The target was an SGNH hydrolase-type esterase domain-containing protein from the common house spider, Parasteatoda tepidariorum. Its site was a largely helical surface bordered by a loop, and the binder was a 64-residue miniprotein. The structures and the effects on binding described here all came from a prediction model, and none was measured.

Target sequence: MKALVIGDSMIKYLKPHLPDVILGHNVQLESFPGFQIKGLMEKIKEFSEFGVIVLHIGSNDCFVDAKTNITEYEKLLQEILLKNPGCEIFITRILTRLPSQYLDVKQRLSECIRLRQWNKNVKALNEMLDILSTNSPNLHFCSSPKINWNRYLALDGVHFSRFGNDAFGQYLTFILSDYFAWVTKSKTDSLR

Starting binder: MSLEELRERLKREGDGPGDAQMEFLAENIDKFTPEQRRAAADVIADQGEDMSPEARSTLDILRA

The predicted pose of the binder on its target:
């Protein structure tokens, strides 16, 4: 089957860290820097015949509340299933942000004030995505509860560092490998 | 301002509405002595079990 990993600038440099083939299944990566959930919903109309889609989107949306963003996310999910019937969708956790290290001390403290509301919106949206995924058998929320992703952000406090891209690539490879191994087992068992 | 007055001010601002604690820190950080920075860091560290990313960043700034 084909898998698609799709998102905004957070995955822009992921290519060298994500295999093109995992357990005999093709993996395609599509990054759209600056995209919001709504923009990806329009773009996803161009992608069909995928059995697995991994989403990393919403980092650019959290200046508005989670109730607004979940509605847009639901529209994206509906469009994916319309274009890719029976697709399994892996929703990756939207990351919180840190103050840019390029700012001086006073500016970084001021940024902490601004980011309080931003990160609240991120956290609330992730909680809603988790609940949404629990209520749908084809949706899987990837919470990564043992990983502190903020440790892997670049100095801008927003994008993955080089080590962060490597860590996230390994994480996605694990998710996809685990799922593809399950698919192979299910087919082998059914051939008896 | 004494260390005790600073601790009391920060605790009061942390319990209040809005962003008063962080605004106070941002306005005054350049004027803090090393002892005042440590006292402020202690107050921030004591505020909760699960520290938000922005609270962790504030603590790291004060302890630098």
């Amino acid at each position: 089957m084909k898998a698609l990993v799709i998102g905004d600038s957070m995955i822009k440099y992921l290519k060298p860290h994500l295999p093109d083939v995992i357990l005999g299944h093709n993996v395609q990566l599509e990054s759209f820097p600056g995209f919001q959930i709504k923009g990806l919903m329009e773009k996803i109309k161009e992608f069909s015949e995928f059995g697995v889609i991994v989403l990393h989107i919403g980092s650019n949306d959290c200046f508005v509340d989670a109730k607004t963003n979940i509605t847009e996310y639901e529209k994206l999910l509906q469009e994916i299933l319309l274009k890719n019937p029976g697709c399994e969708i892996f929703i990756t956790r939207i990351l919180t942000r840190l103050p840019s290290q390029y700012l001086d001390v006073k500016q970084r403290l001021s940024e902490c004030i601004r980011l309080r509301q931003w990160n609240k919106n991120v956290k609330a949206l992730n909680e809603m995505l988790d609940i949404l995924s629990t209520n749908s058998p084809n949706l899987h929320f990837c919470s990564s509860p043992k990983i502190n992703w903020n440790r892997y952000l670049a100095l801008d406090g927003v994008h993955f560092s080089r080590f962060g891209n490597d860590a996230f690539g390994q994480y996605l490879t694990f998710i996809l490998s685990d799922y593809f191994a399950w698919v192979t087992k299910s087919k082998t068992d059914s051939l008896r | 301002m004494s260390l005790e007055e600073l601790r009391e001010r920060l605790k009061r601002e942390g319990d209040g509405p809005g962003d008063a604690q962080m605004e106070f820190l941002a306005e005054n950080i350049d004027k803090f002595t090393p002892e005042q920075r440590r006292a402020a860091a202690d107050v921030i560290a004591d505020q909760g079990e699960d520290m938000s990313p922005e609270a962790r960043s504030t603590l790291d700034i004060l302890r630098a």

The site centred on the target helix running through V105 to N119, where the nonpolar V105, L109, C112 and I113 lay among the basic K106, R108 and R116. Target T96 and P99 in the loop, and the helical N150, lay alongside. The binder met this surface mainly with its second and fourth helices. Below, residues numbered up to 64 are the binder's, and higher numbers are the target's. Each variant was compared with the reference, the best design up to that point, beginning with the starting binder.

The first variant, S57->D + T58->V, altered neighbours in helix 4 that packed against target P99 and L109, respectively. Predicted affinity fell, and the model could not place the binder with confidence. A carboxylate may have been unwelcome beside the proline ring, but the valine could equally have been responsible.

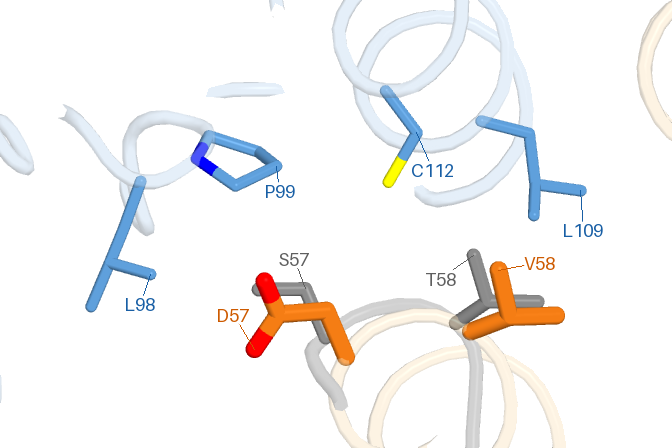
S57->D + T58->V near target L98, P99, L109 and C112, with old side chains gray, new ones orange and target residues blue. Throughout, dashed lines are the polar contacts of just the one model drawn; only those that persist from model to model count as bonds in the text.

P53->A replaced a helix 4 proline that rested on target T96 and N150. The substitution lowered predicted affinity and left the binding mode uncertain. Alanine offers less surface and does not restrain the backbone as proline does, and either loss might have mattered.

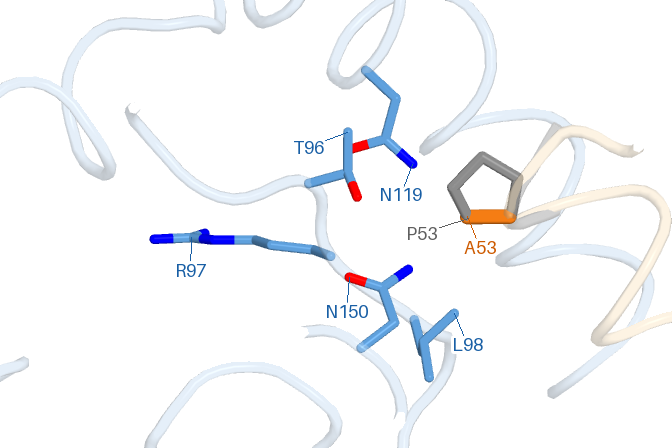
P53->A beside target T96, R97, L98, N119 and N150.

In helix 2, D19->E + E23->D lengthened one acid and shortened another. D19 had lain against target I113 and formed a salt bridge with R116, while E23 only grazed I113. Predicted affinity fell, with no reliable complex to inspect. Since both charges were preserved, side-chain length or helix stability was the likelier cause.

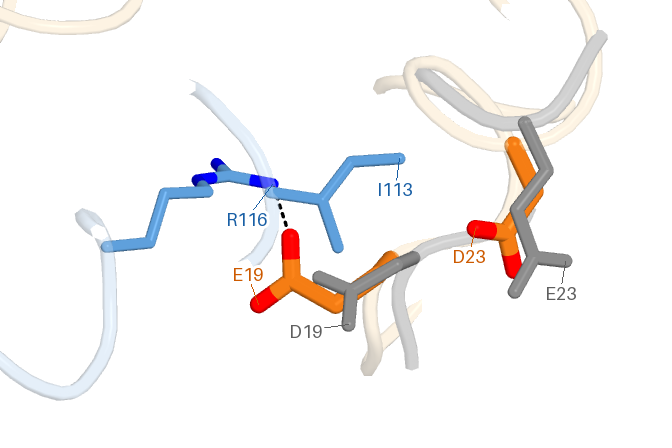
D19->E + E23->D with target I113 and R116.

The variant L25->Q + E27->L + T58->V changed two helix 2 residues that brushed target L109 and K106, respectively, along with the threonine packed on L109. Again predicted affinity fell and the placement was doubtful. T58->V had now appeared in two weaker variants, but never alone, so its own effect remained unknown.

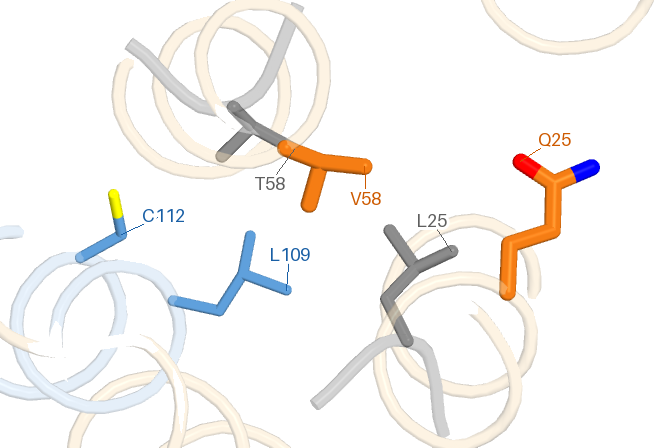
L25->Q and T58->V, with the variant laid onto the earlier design's pose near target L109 and C112.

E23->R + D30->E reversed the charge of the residue grazing target I113 and extended the helix 2 acid that paired with K106. Predicted affinity rose, and this variant became the reference. R23 still made only glancing contact with I113, while E30 packed against K106 without the salt bridge. The contacts did not clearly explain the gain, although glutamate generally suits a helix better than aspartate does.

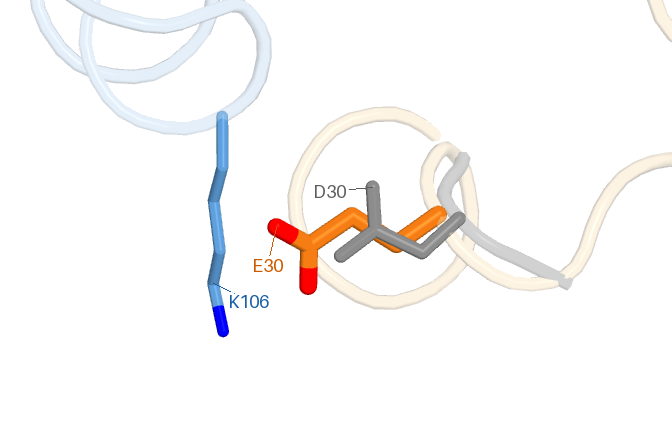
D30->E next to target K106.

E54->D removed one methylene from a helix 4 glutamate that lay against target C112 and R116 and hydrogen-bonded to N119. The result was a large fall in predicted affinity, and no dependable pose. Charge alone was evidently not enough: the shorter side chain probably could not both cover C112 and reach N119.

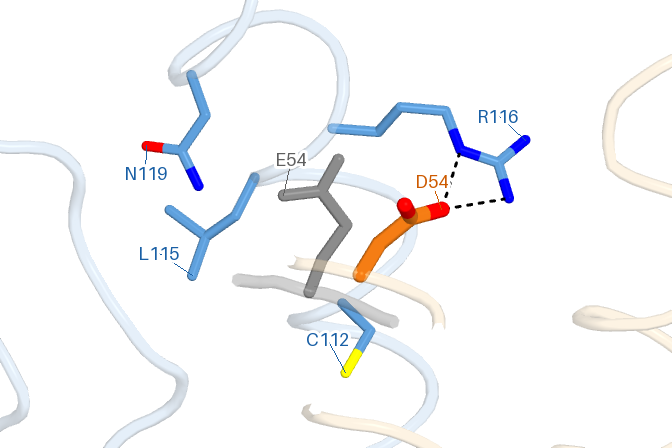
E54->D among target C112, L115, R116 and N119.

In D19->Q + S52->E, an aspartate that packed on target I113 in this reference became neutral, and a loop serine at the fringe of K123 became acidic. Predicted affinity fell, and the model settled on no clear arrangement. Removing a negative charge near R116 was a plausible cause, though it could not be separated from the loop substitution.

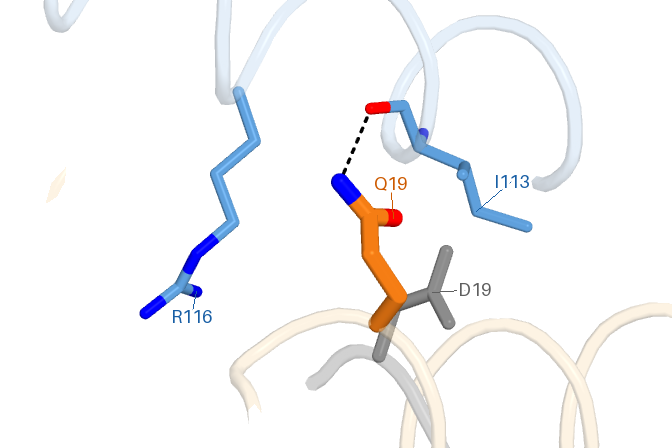
D19->Q near target I113 and R116.

E54->W put a large aromatic ring in place of the glutamate that contacted target C112, R116 and N119. Predicted affinity fell steeply, and the binder's position became uncertain. Tryptophan cannot accept hydrogen bonds as a carboxylate does, and it may also have been too bulky for the space.

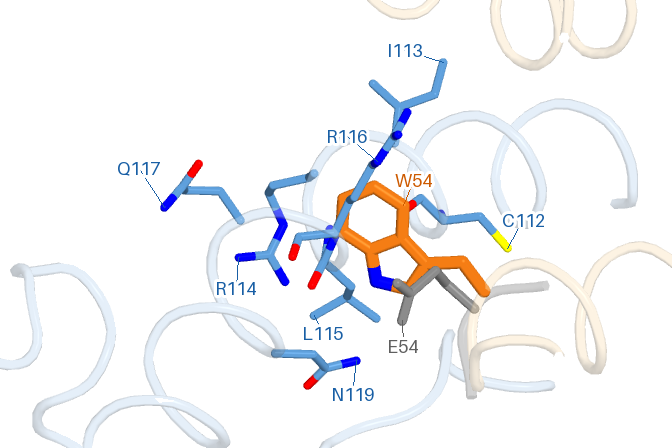
E54->W, with the variant laid onto the earlier design's pose beside target C112 to Q117 and N119.

A26->I enlarged a helix 2 alanine whose methyl group touched target L109. Predicted affinity rose sharply, making this the new reference. I26 packed against K106 and S110 as well as L109. Nearby, binder M22 gained contact with L109, while I29 lost contact with K106. The isoleucine probably filled space that alanine had left empty, burying more nonpolar surface against the target helix.

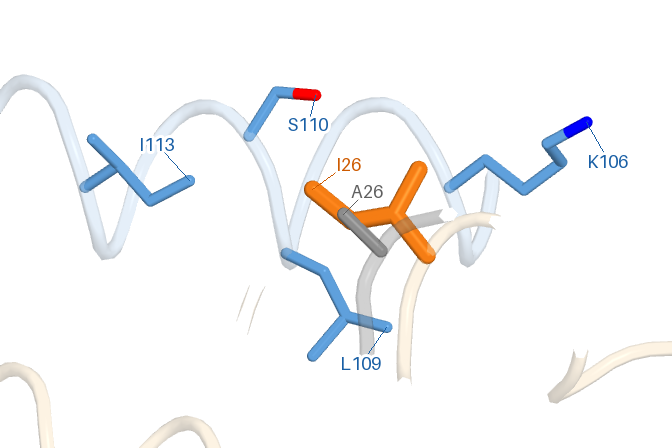
A26->I facing target K106, L109, S110 and I113.

M22->L exchanged the flexible methionine lying on target L109 and I113 for a branched residue of similar size. Predicted affinity was essentially unchanged, and the reference stayed. L22 contacted C112, I113 and R116. Elsewhere, the backbone of binder P17 hydrogen-bonded to R116 and I61 gained contact with V105, while D19 left I113 and I26 left K106. These gains and losses apparently balanced.

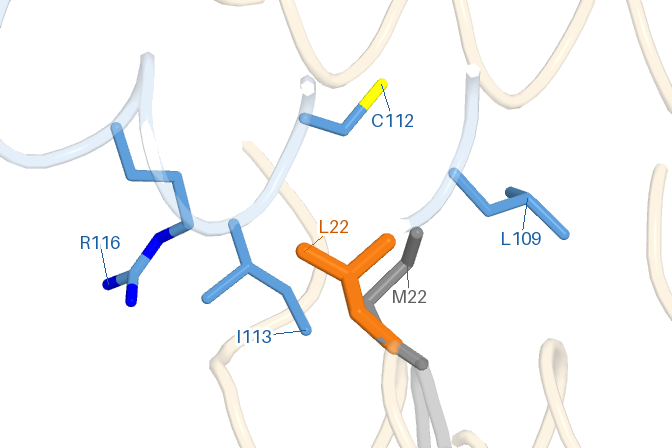
M22->L with target L109, C112, I113 and R116.

R23->M replaced a helix 2 arginine that had no consistent contact with the target in this reference. Predicted affinity held roughly level, and the substitution was not kept. The methionine merely skimmed I113, suggesting that this position lay too far out to add useful packing.

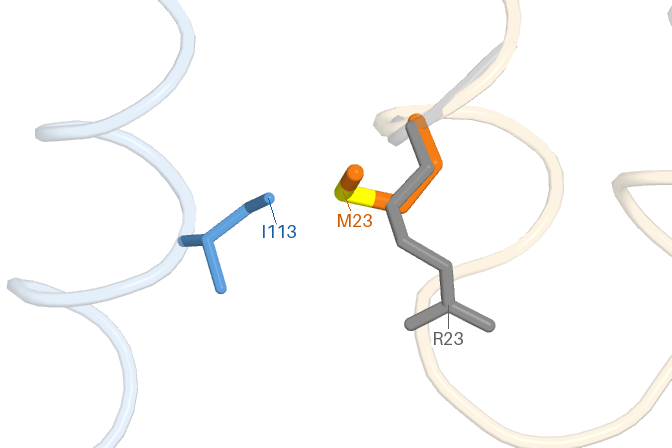
R23->M near target I113.

D19->F + E30->D made one acid aromatic and restored the original aspartate at the other. In the reference, D19 packed on target I113 and formed a salt bridge with R116, and E30 lay against K106. The pair lowered predicted affinity. F19 packed on I113 and R116, while D30 kept the K106 contact and added a salt bridge to it. Perhaps neither made up for the lost charge pair with R116, but the two substitutions were not tested separately.

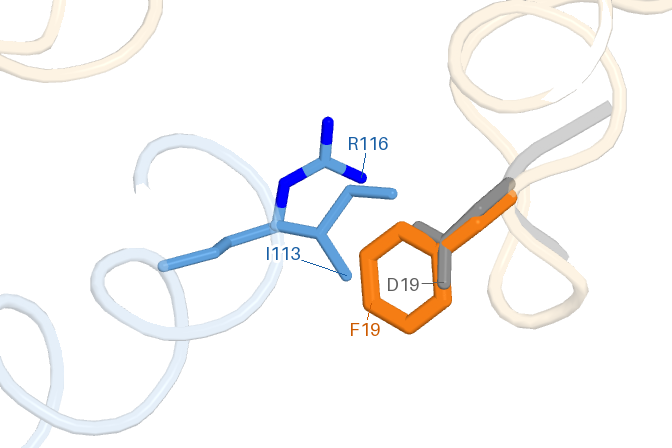
D19->F beside target I113 and R116.

M22->Y + P53->F introduced aromatic rings where methionine had covered target L109 and I113 and proline had touched T96. A large fall in predicted affinity followed, and no trustworthy complex emerged. Either ring might have crowded the interface, and the backbone restraint of proline was lost as well.

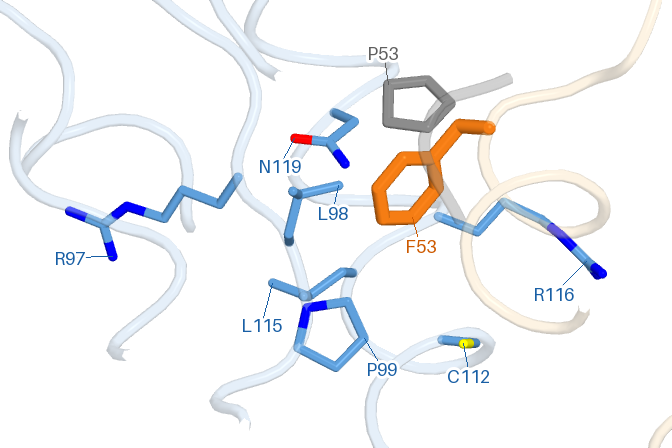
P53->F among target R97, L98, P99, C112, L115, R116 and N119.

E13->P + M22->L + M51->L combined two loop substitutions, at positions with no lasting target contact, with leucine in place of the methionine on L109 and I113. Predicted affinity rose, and all three were carried into the reference. L22 packed on C112 and I113, while P13 and L51 still made no regular contact. Binder E30 gained a salt bridge to K106 and P53 regained N150, although D19 left I113 and R12 came near the like-charged R116. Because M22->L alone had made little difference, the loop substitutions probably contributed, perhaps by steadying the binder's fold.

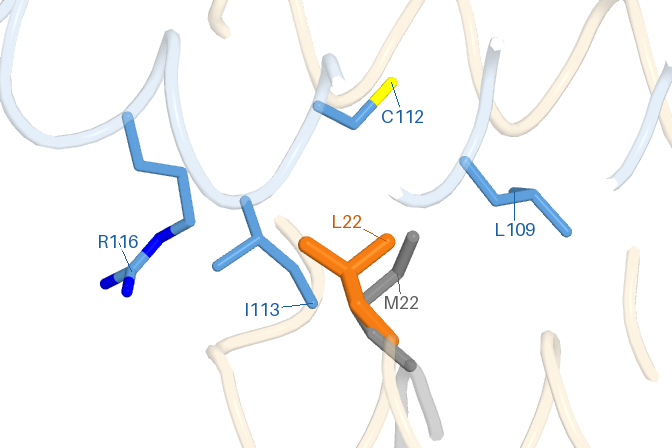
M22->L against target L109, C112, I113 and R116.

R56->L removed a positive charge from a helix 4 position that did not regularly touch the target. Predicted affinity neither rose nor fell appreciably, so the reference was retained. The leucine likewise found no stable partner, and a new hydrogen bond from the binder's P17 backbone to R116 brought no evident benefit.

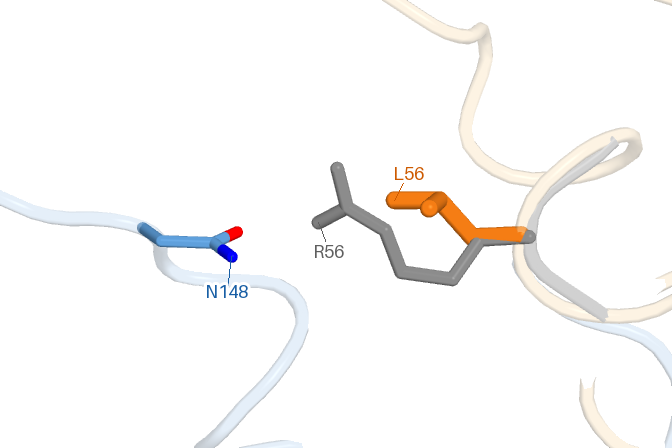
R56->L with target N148.

E54->I placed a branched hydrocarbon where glutamate packed on target C112 and R116 and hydrogen-bonded to N119. Predicted affinity fell far below that of the reference, and the pose was unresolved. Taken with the aspartate and tryptophan variants, this suggested that the position needed both the reach of glutamate and its polar tip.

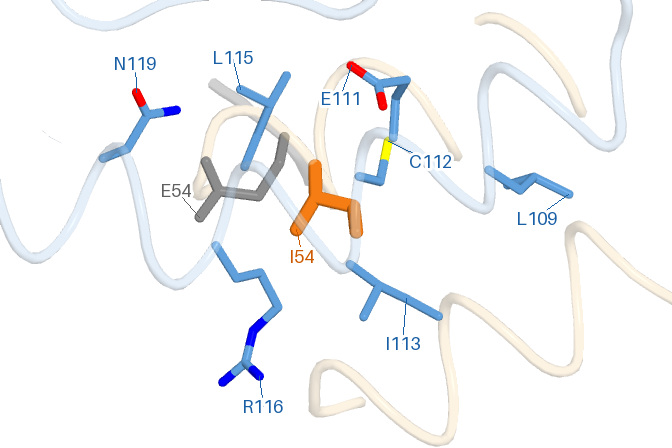
E54->I, with the variant laid onto the earlier design's pose near target L109, C112, I113, R116 and N119.

G18->K added a long basic side chain to a loop glycine in slight contact with target R116. Predicted affinity fell sharply. K18 itself only brushed R116. Binder E54 gained packing on L115 and N119, P53 lost N150, and R12 was no longer close to R116. Repulsion from the arginine, or the loss of a backbone conformation favored by glycine, could have been responsible, but the contacts did not establish either.

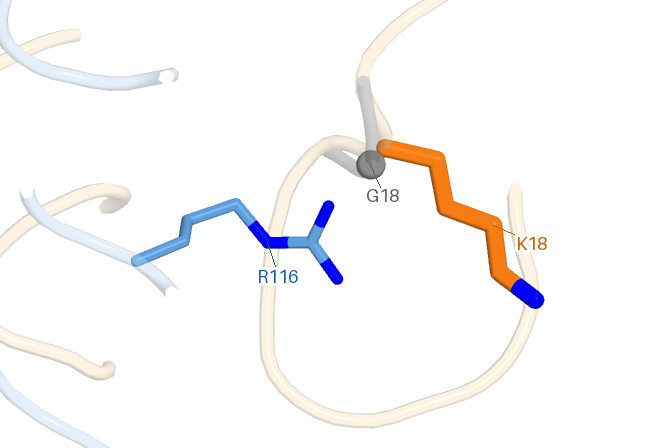
G18->K beside target R116.

D19->E + E30->I + I61->K changed both acids that formed salt bridges, with target R116 and K106, and the helix 4 isoleucine that packed on V105, R108 and L109. There was a large fall in predicted affinity, and the binder adopted a different pose. E19 now grazed N150, and neither I30 nor K61 held any steady contact. Losing an acid beside K106 while placing a lysine against nonpolar residues and R108 probably disfavored the original arrangement, although no single substitution could be blamed.

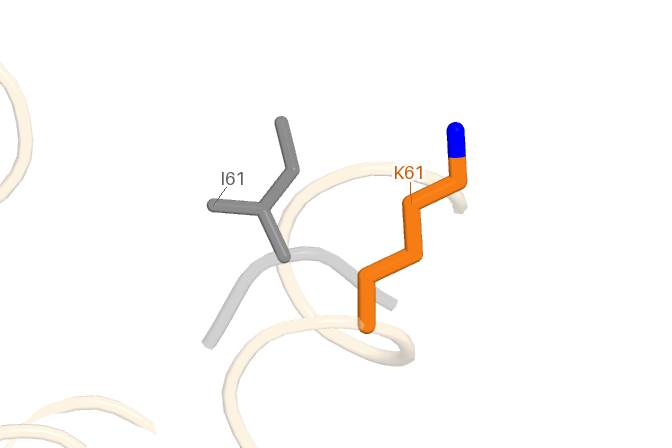
I61->K, with the old binder laid onto the new pose and no target residue close enough to be drawn.

The best design overall was the reference formed by E13->P + M22->L + M51->L, which also carried E23->R + D30->E and A26->I. Its predicted affinity was far above that of the starting binder, and its interface was modelled with confidence.

Final binder: MSLEELRERLKRPGDGPGDAQLRFLIENIEKFTPEQRRAAADVIADQGEDLSPEARSTLDILRA

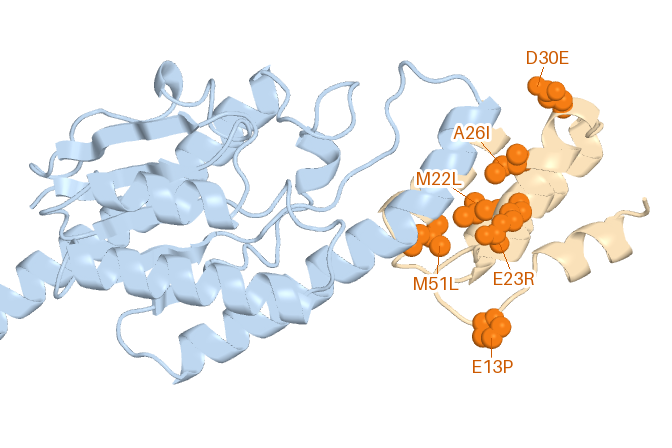
The whole final complex, with the target pale blue, the binder pale orange and side chains that differ from the start as orange spheres.

For this target, the predictions favored aliphatic packing along the site's main helix, with acids placed to meet its basic residues. Isoleucine at binder position 26, on target L109 and S110, gave the clearest single gain. Leucine or methionine served at 22, against I113, while I29 and I61 covered V105 and L109. Glutamate at 54 was the firmest requirement, lying on C112 and R116 and reaching N119. Aspartate at 19 and glutamate at 30 paired with R116 and K106, though these were only ever changed in combinations. Proline was preferred at 53, against T96 and N150, with serine retained at 57 beside P99, whereas 23 and 56 tolerated nonpolar replacements. The predictions argued against shortening E54 or making it hydrophobic, against lysine at 18 and, less directly, against lysine at 61 or aromatic rings at 19, 22 and 53.